# Substitutions in a minibinder against a DUF7661 protein

A lone tryptophan marks one end of the binding site on the target, a bacterial DUF7661 domain-containing protein. The site combines a largely nonpolar loop with a helical stretch bearing acidic and aromatic side chains.

Target sequence: MKALRFDVFGRRVLIAASKNGWVTFYLGDDGKRRSAPDIVVPPDIPESGIAQYLDDICHEWATEHHPSVKQLD

Starting minibinder, 90 residues: MSRRYRPARRRLRRLFKKYIGLSQKAVDEIDRRIAAYVERKAAAGDGNPPDEDVDAVVDEVVALQASKFSNVEAFYEFLKMMARKLLKLA

This is the structural model for those sequences.
């Protein structure tokens, strides 16, 4: 299963491919993942567009220290 | 109602157009229904509404607009996500 990691304005988010689209998780400091039901990524968003989508949908979290979403891998 | 609510609400309207392709009329109707619900809950002093209340608002909008979407399930989930975001900021 392909998985991508993002820094979403200081929050670490994992986006994993599944049969029915993208599944979202928050990553804790201990590396354990928890479901992120507050972040929904539509299945027609291509892998290359996920960072911009997360930036758009979560932009209320933006700060001077974290002004944009960054892909970590 | 927090100071982040109105900017988030304006951004939500743009995102419906960008990612879902909704008409301006549909966006205005969704926005009106969510805002009315948020204002009613704030006036009553309620905390975050249960998911069932959010789902009911979304169901009404989707019933009016369902023939316009190629992926109704993804549209449902997107609407619920955005409504919950606004309700947290109200």
């Amino acid at each position: 299963m392909k998985a991508l990691r993002f820094d979403v304005f200081g929050r670490r988010v994992l986006i994993a491919a599944s049969k029915n689209g993208w599944v979202t998780f928050y990553l804790g400091d201990d590396g354990k993942r928890r479901s992120a039901p507050d972040i929904v990524v539509p299945p027609d968003i291509p892998e290359s567009g996920i960072a911009q989508y997360l930036d758009d949908i979560c932009h209320e979290w933006a700060t001077e220290h974290h002004p944009s979403v960054k892909q970590l891998d | 109602m927090s100071r982040r609510y109105r900017p988030a609400r304006r951004r939500l309207r743009r995102l419906f157009k960008k990612y879902i392709g909704l008409s301006q009329k549909a966006v205005d109707e969704i926005d009106r229904r969510i805002a009315a619900y948020v204002e009613r809950k704030a006036a009553a002093g309620d905390g975050n509404p249960p998911d069932e209340d959010v789902d009911a608002v979304v169901d009404e909008v989707v019933a009016l607009q369902a023939s316009k979407f190629s992926n109704v399930e993804a549209f449902y989930e997107f609407l619920k996500m955005m409504a919950r975001k606004l309700l947290k900021l109200a």

The target's loop runs from D38 to P43, and the helical part of the site includes Q52, Y53 and D56 through W61. All structures and binding outcomes here are computed, and none is measured. Each mutant is made from the best design so far, the incumbent, and compared with it. Substitutions always refer to the binder.

## N71R, M81I and M82G

Does the N71R, M81I, M82G mutant bind more tightly or more loosely than the starting design?

Result: More loosely, by prediction. Binder position 71 lies in a loop, and 81 and 82 in helix 4. Glycine may weaken that helix, but neither design docks reliably and no single substitution can be blamed.

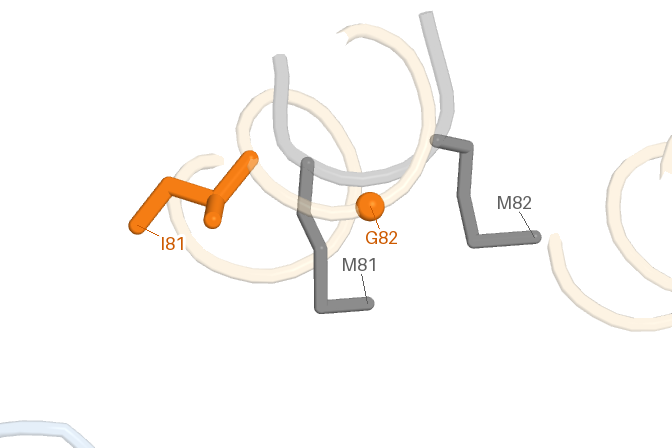
M81I and M82G, with the old binder laid onto the new pose, old side chains gray and new ones orange; target residues, blue in close-ups, are too distant to appear. These views use one predicted model apiece and draw its polar contacts as dashes; the discussion ignores those that don't recur across predictions.

## R11H

How does R11H alter the interaction with the target?

Result: The predicted interaction is diminished. Histidine in helix 1 is shorter than arginine and mostly uncharged, which may suit an acidic site less well, though there is no dependable pose to confirm this.

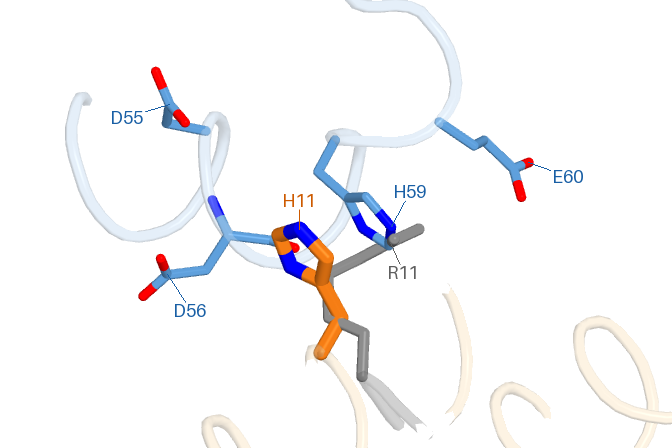
R11H with target residues D55, D56, H59 and E60.

## Y19I

How does the Y19I mutant fare against the incumbent?

Result: It is predicted to fare worse. Helix 1 gives up an aromatic ring and a hydroxyl group. With both designs placed uncertainly, contacts cannot explain the loss.

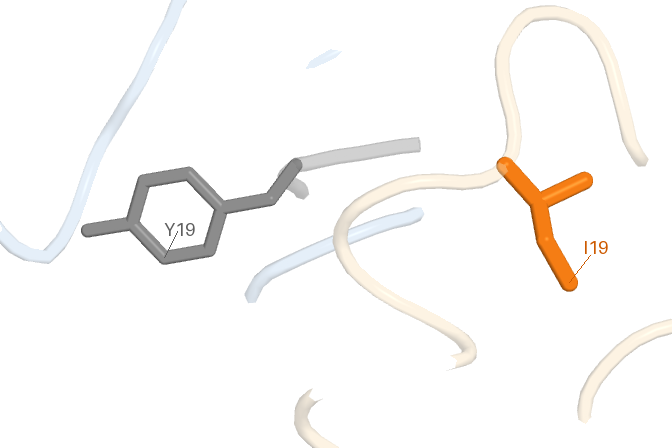
Y19I, with the old binder laid onto the new pose and no target residue near enough to draw.

## A74F

Does A74F tighten or loosen binding?

Result: Predicted binding is far tighter, and this mutant becomes the incumbent. The binder now takes a well-defined position, with F74 of helix 4 lying against target V40, V41, P42 and P43. The ring probably covers nonpolar loop surface that alanine is too small to reach.

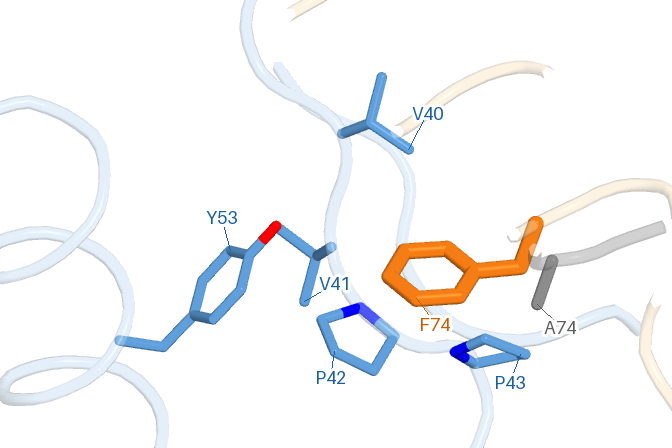
A74F with target residues V40 to P43 and Y53.

## L15Q, Y19M and L89Y

What do L15Q, Y19M and L89Y do to the interaction?

Result: The modelled interaction is greatly diminished. In the incumbent's helix 1, L15 rests on target D56 and I57, while Y19 meets target Y53 and D56 and hydrogen-bonds to the latter. L89, in helix 4, lies against target E60.

In the mutant the binder shifts. Its Q15 meets target P42, I45 and Y53 and hydrogen-bonds to D44, its M19 touches target P42, and its Y89 bonds to the backbone of target D56 and H59. The salt bridge from binder K18 to target D56 disappears. A polar group at position 15 may disfavor the old arrangement, but the three effects cannot be separated.

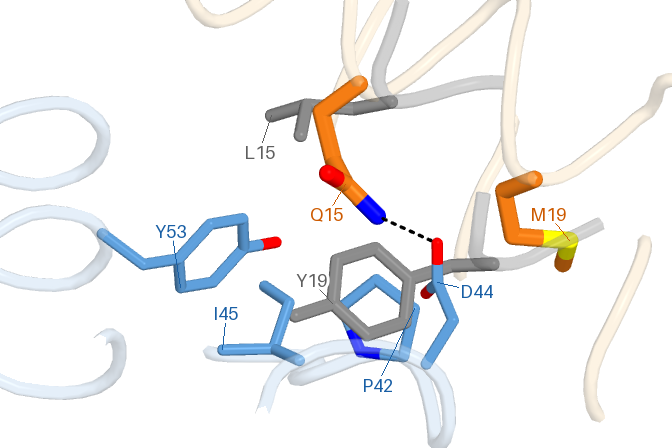
L15Q and Y19M with target P42, D44, I45 and Y53, the old binder laid onto the new pose.

## F69V

How does the F69V mutant compare with the incumbent?

Result: It fares better in the prediction, so V69 is carried forward with F74. Neither side chain at this binder loop position keeps contact with the target. The benefit may be indirect, perhaps through how the loop seats helix 4.

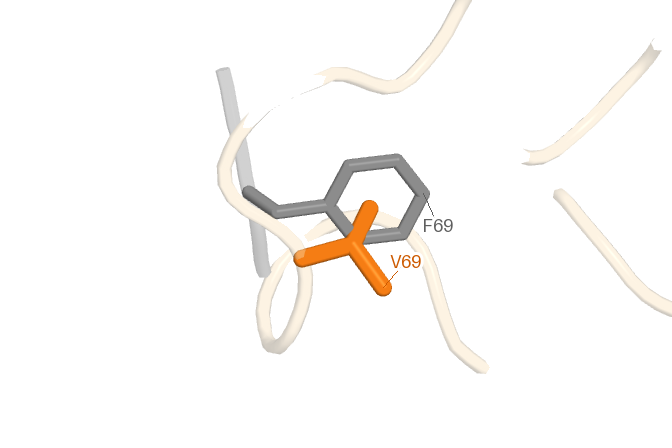
F69V, with no target residue close enough to show.

## F74I

Is binding tighter or looser with F74I?

Result: It is predicted to be far looser. Binder I74 still touches target P42 and P43 but leaves V40 and V41, while binder Y19 picks up target I45. Isoleucine is also nonpolar, so its shape, branched close to the backbone, may be the difficulty.

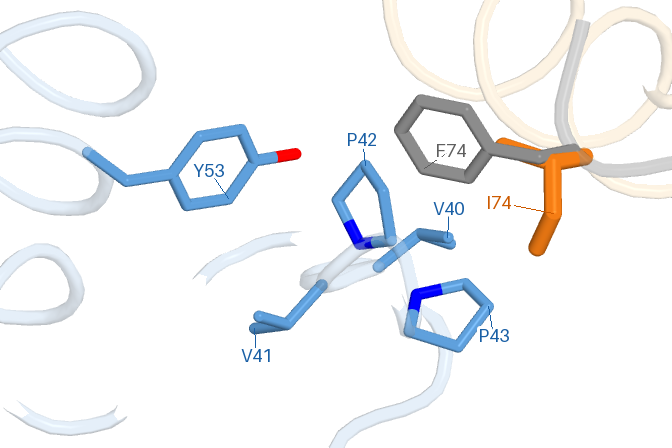
F74I with target residues V40 to P43 and Y53.

## L15A

How does L15A change the interaction?

Result: The computed interaction is greatly diminished. Leucine in helix 1 sits against target D56 and I57, whereas alanine only grazes I57. Binder R11 also trades its bonds to target D56 and E60 for a salt bridge to D55, and binder R4 releases the backbone of target E60. Leucine's bulk probably both fills the interface and aligns these polar contacts.

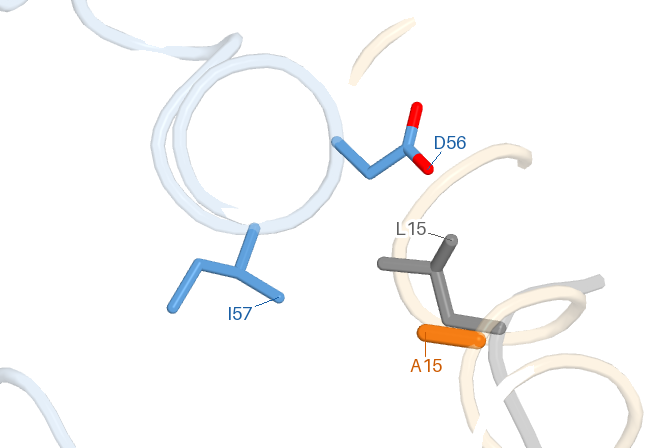
L15A with target residues D56 and I57.

## L15F, K18F and L89P

How does the mutant carrying L15F, K18F and L89P fare?

Result: Far worse by prediction, with no reliable docking left. Binder position 15 puts a larger ring where leucine meets target D56 and I57. Position 18, also in helix 1, loses the charge that pairs with target D56, and proline may distort helix 4 near target E60. Any of these could contribute.

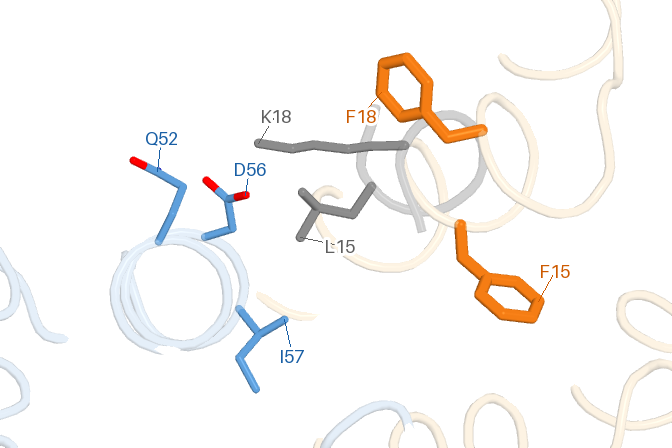
L15F and K18F with target Q52, D56 and I57, the mutant laid onto the earlier design's pose.

## F74H

Does the F74H mutant hold the target more tightly or more loosely?

Result: Far more loosely, as modelled. Of the target's V40 to P43 stretch, binder H74 retains only P42. Binder M81 also loses target D38, and binder R4 its bond to target E60. A smaller, polar ring is probably a poor match for valine and proline.

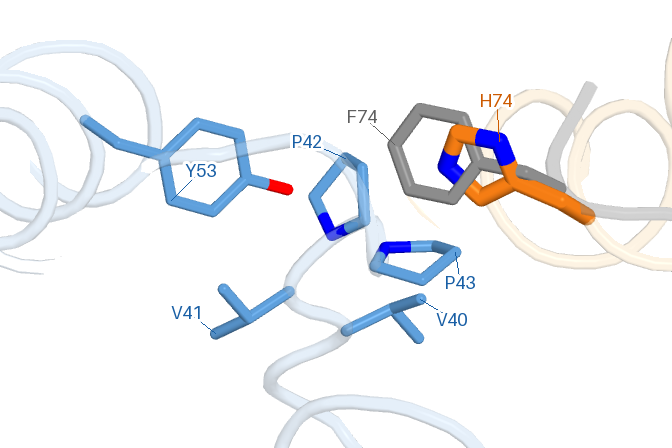
F74H with target residues V40 to P43 and Y53.

## K25E, E60Q and L89A

How do the binder substitutions K25E, E60Q and L89A alter the interaction?

Result: They leave the predicted interaction about the same, and the incumbent stays. Binder positions 25 and 60, in helices 2 and 3, have no lasting target contact. A89 no longer reaches the target's E60, and binder R4 and R11 lose contacts with target E60 and H59, respectively. Leucine's packing at position 89 thus seems dispensable, at least in this combination.

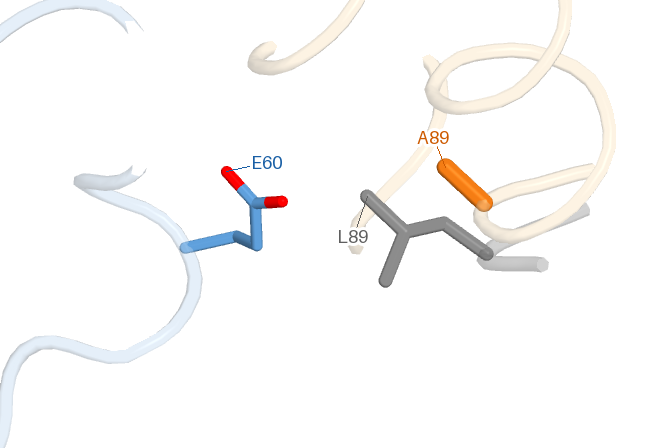
L89A with target residue E60.

## R11Q, N71S and F78R

How does the R11Q, N71S, F78R mutant fare against the incumbent?

Result: It is predicted to fare far worse, and its placement becomes uncertain. In the incumbent, R11 bonds to the backbone of target D56, lies against H59 and forms a salt bridge with E60. Binder N71 only brushes target P43, while F78 in helix 4 rests on target Y53. Removing the charge at 11 or adding one at 78 could each be costly.

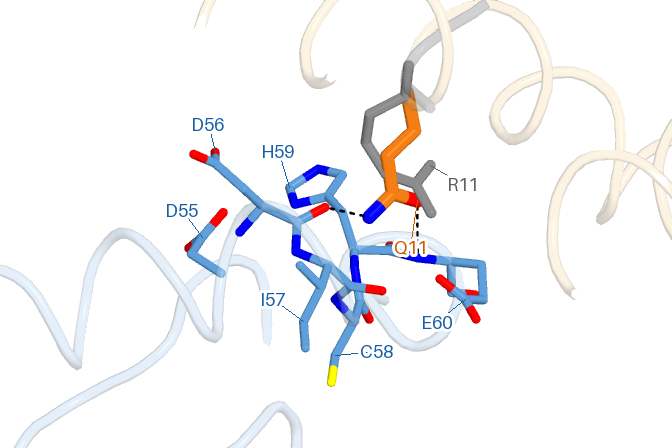
R11Q with target residues D55 to E60.

## L89K

Does L89K make binding tighter or looser?

Result: Far looser in the prediction, with no trustworthy pose. Lysine might seem a natural partner for target E60, which binder L89 touches, so the contacts do not explain this. Because the mutant containing A89 holds its ground, the harm more likely comes from adding lysine than from removing leucine.

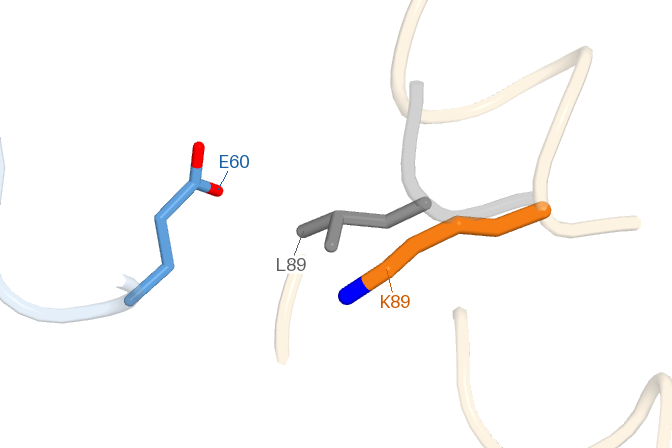
L89K with target residue E60.

## F74W

What effect does F74W have on the interaction?

Result: The predicted interaction is greatly diminished. Binder W74 lies against target V41, P42 and P43 and adds a hydrogen bond to the V41 backbone, but it loses V40. The larger ring may fit awkwardly, at a cost the new bond does not repay.

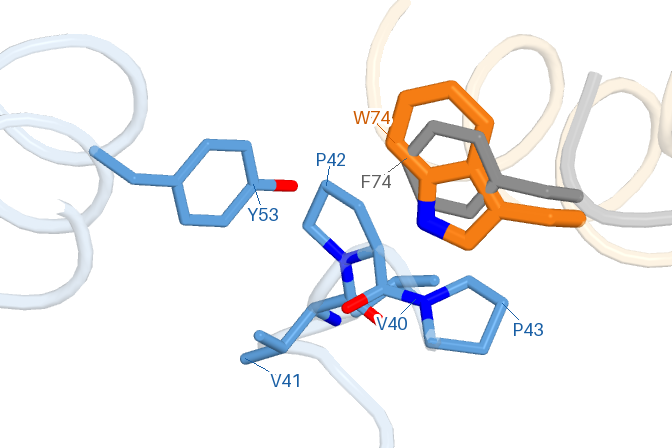
F74W with target residues V40 to P43 and Y53.

## L12F, F16L and I30V

How does the mutant with L12F, F16L and I30V fare?

Result: It is predicted to fare better, and all three substitutions join the incumbent. Binder F12 in helix 1 just reaches target I57, where leucine has no steady contact. Positions 16 in helix 1 and 30 in helix 2 stay clear of the target, while binder F74 gains contact with target Y53. Repacking within the binder may adjust its binding face, but no one substitution can take the credit.

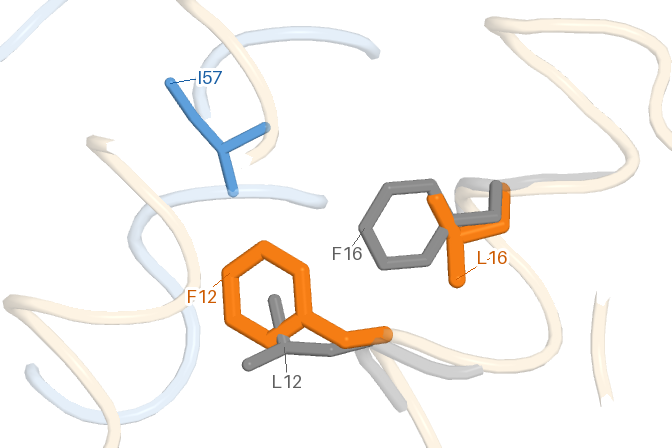
L12F and F16L with target residue I57.

## F74L

Does the F74L mutant bind more tightly or more loosely than the incumbent?

Result: Neither; it is expected to bind about as well, and F74 stays. Binder L74 keeps target P42 and P43 but gives up V40, V41 and Y53. Binder K18 and Y19 lose their polar bonds to target D56, while binder R4, R11 and Y19 gain packing.

Isoleucine touches the same prolines yet fares far worse, so those contacts alone do not decide the outcome. Leucine branches farther from the backbone and suits a helix better, which may matter, although the two mutants come from different incumbents.

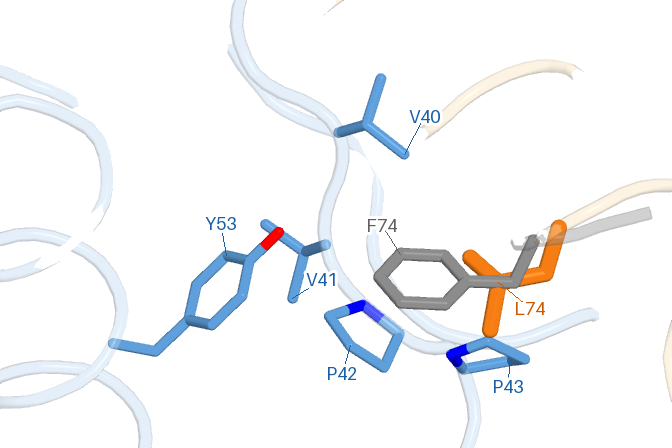
F74L with target residues V40 to P43 and Y53.

## P7H, R10K and Q65F

How do P7H, R10K and Q65F alter the interaction?

Result: The computed interaction is essentially unaltered, and they are not kept. Binder positions 7 and 10 in helix 1 and 65 in helix 3 make no persistent target contact before or after.

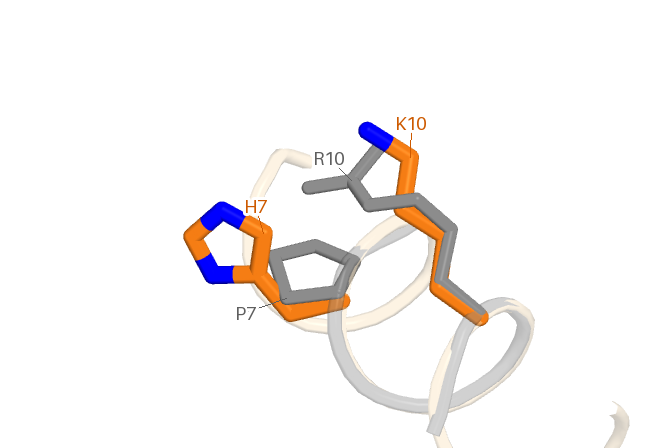
P7H and R10K, with no target residue near enough to draw.

## What this target wants from a binder

The best design overall carries L12F, F16L, I30V, F69V and A74F. It is predicted to bind far better than the start, through a confidently modelled interface.

Final sequence: MSRRYRPARRRFRRLLKKYIGLSQKAVDEVDRRIAAYVERKAAAGDGNPPDEDVDAVVDEVVALQASKVSNVEFFYEFLKMMARKLLKLA

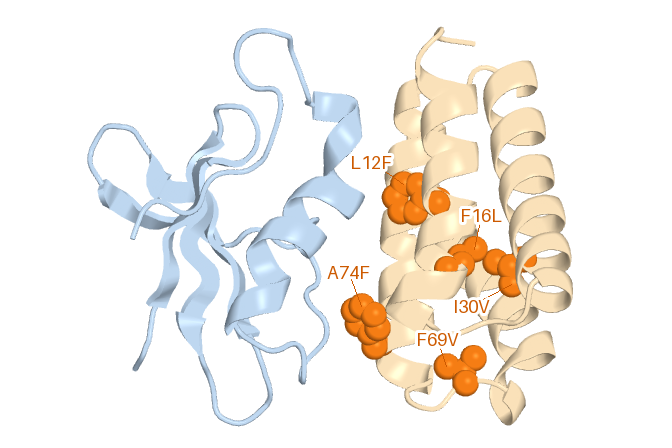
The whole final complex, with the target pale blue, the binder pale orange and side chains that differ from the start as orange spheres.

Against the target's V40 to P43 loop, the predictions favor a well-fitting nonpolar side chain at binder position 74. Phenylalanine serves, and leucine does about as well in the final design, whereas alanine, isoleucine, histidine and tryptophan do far worse. Nearby, binder E77 and M81 rest on target V40, and M81 also reaches target I57.

Against the target's helical stretch, they favor leucine at binder position 15, over target D56 and I57, and tyrosine at 19, beside target Y53 and D56. Positive side chains surround this packing. Binder R14 and K18 pair with target D56, binder R11 and K85 pair with target E60, and binder R4 bonds to that glutamate's backbone. Among these, only R11 is varied alone, and arginine outperforms histidine.

The predictions argue against shrinking binder L15 to alanine or placing lysine at 89, and less conclusively against glycine, proline or a charged replacement for F78 in helix 4. They also favor V69 and the combination of F12, L16 and V30, suggesting that binder residues with little or no target contact help support the interface.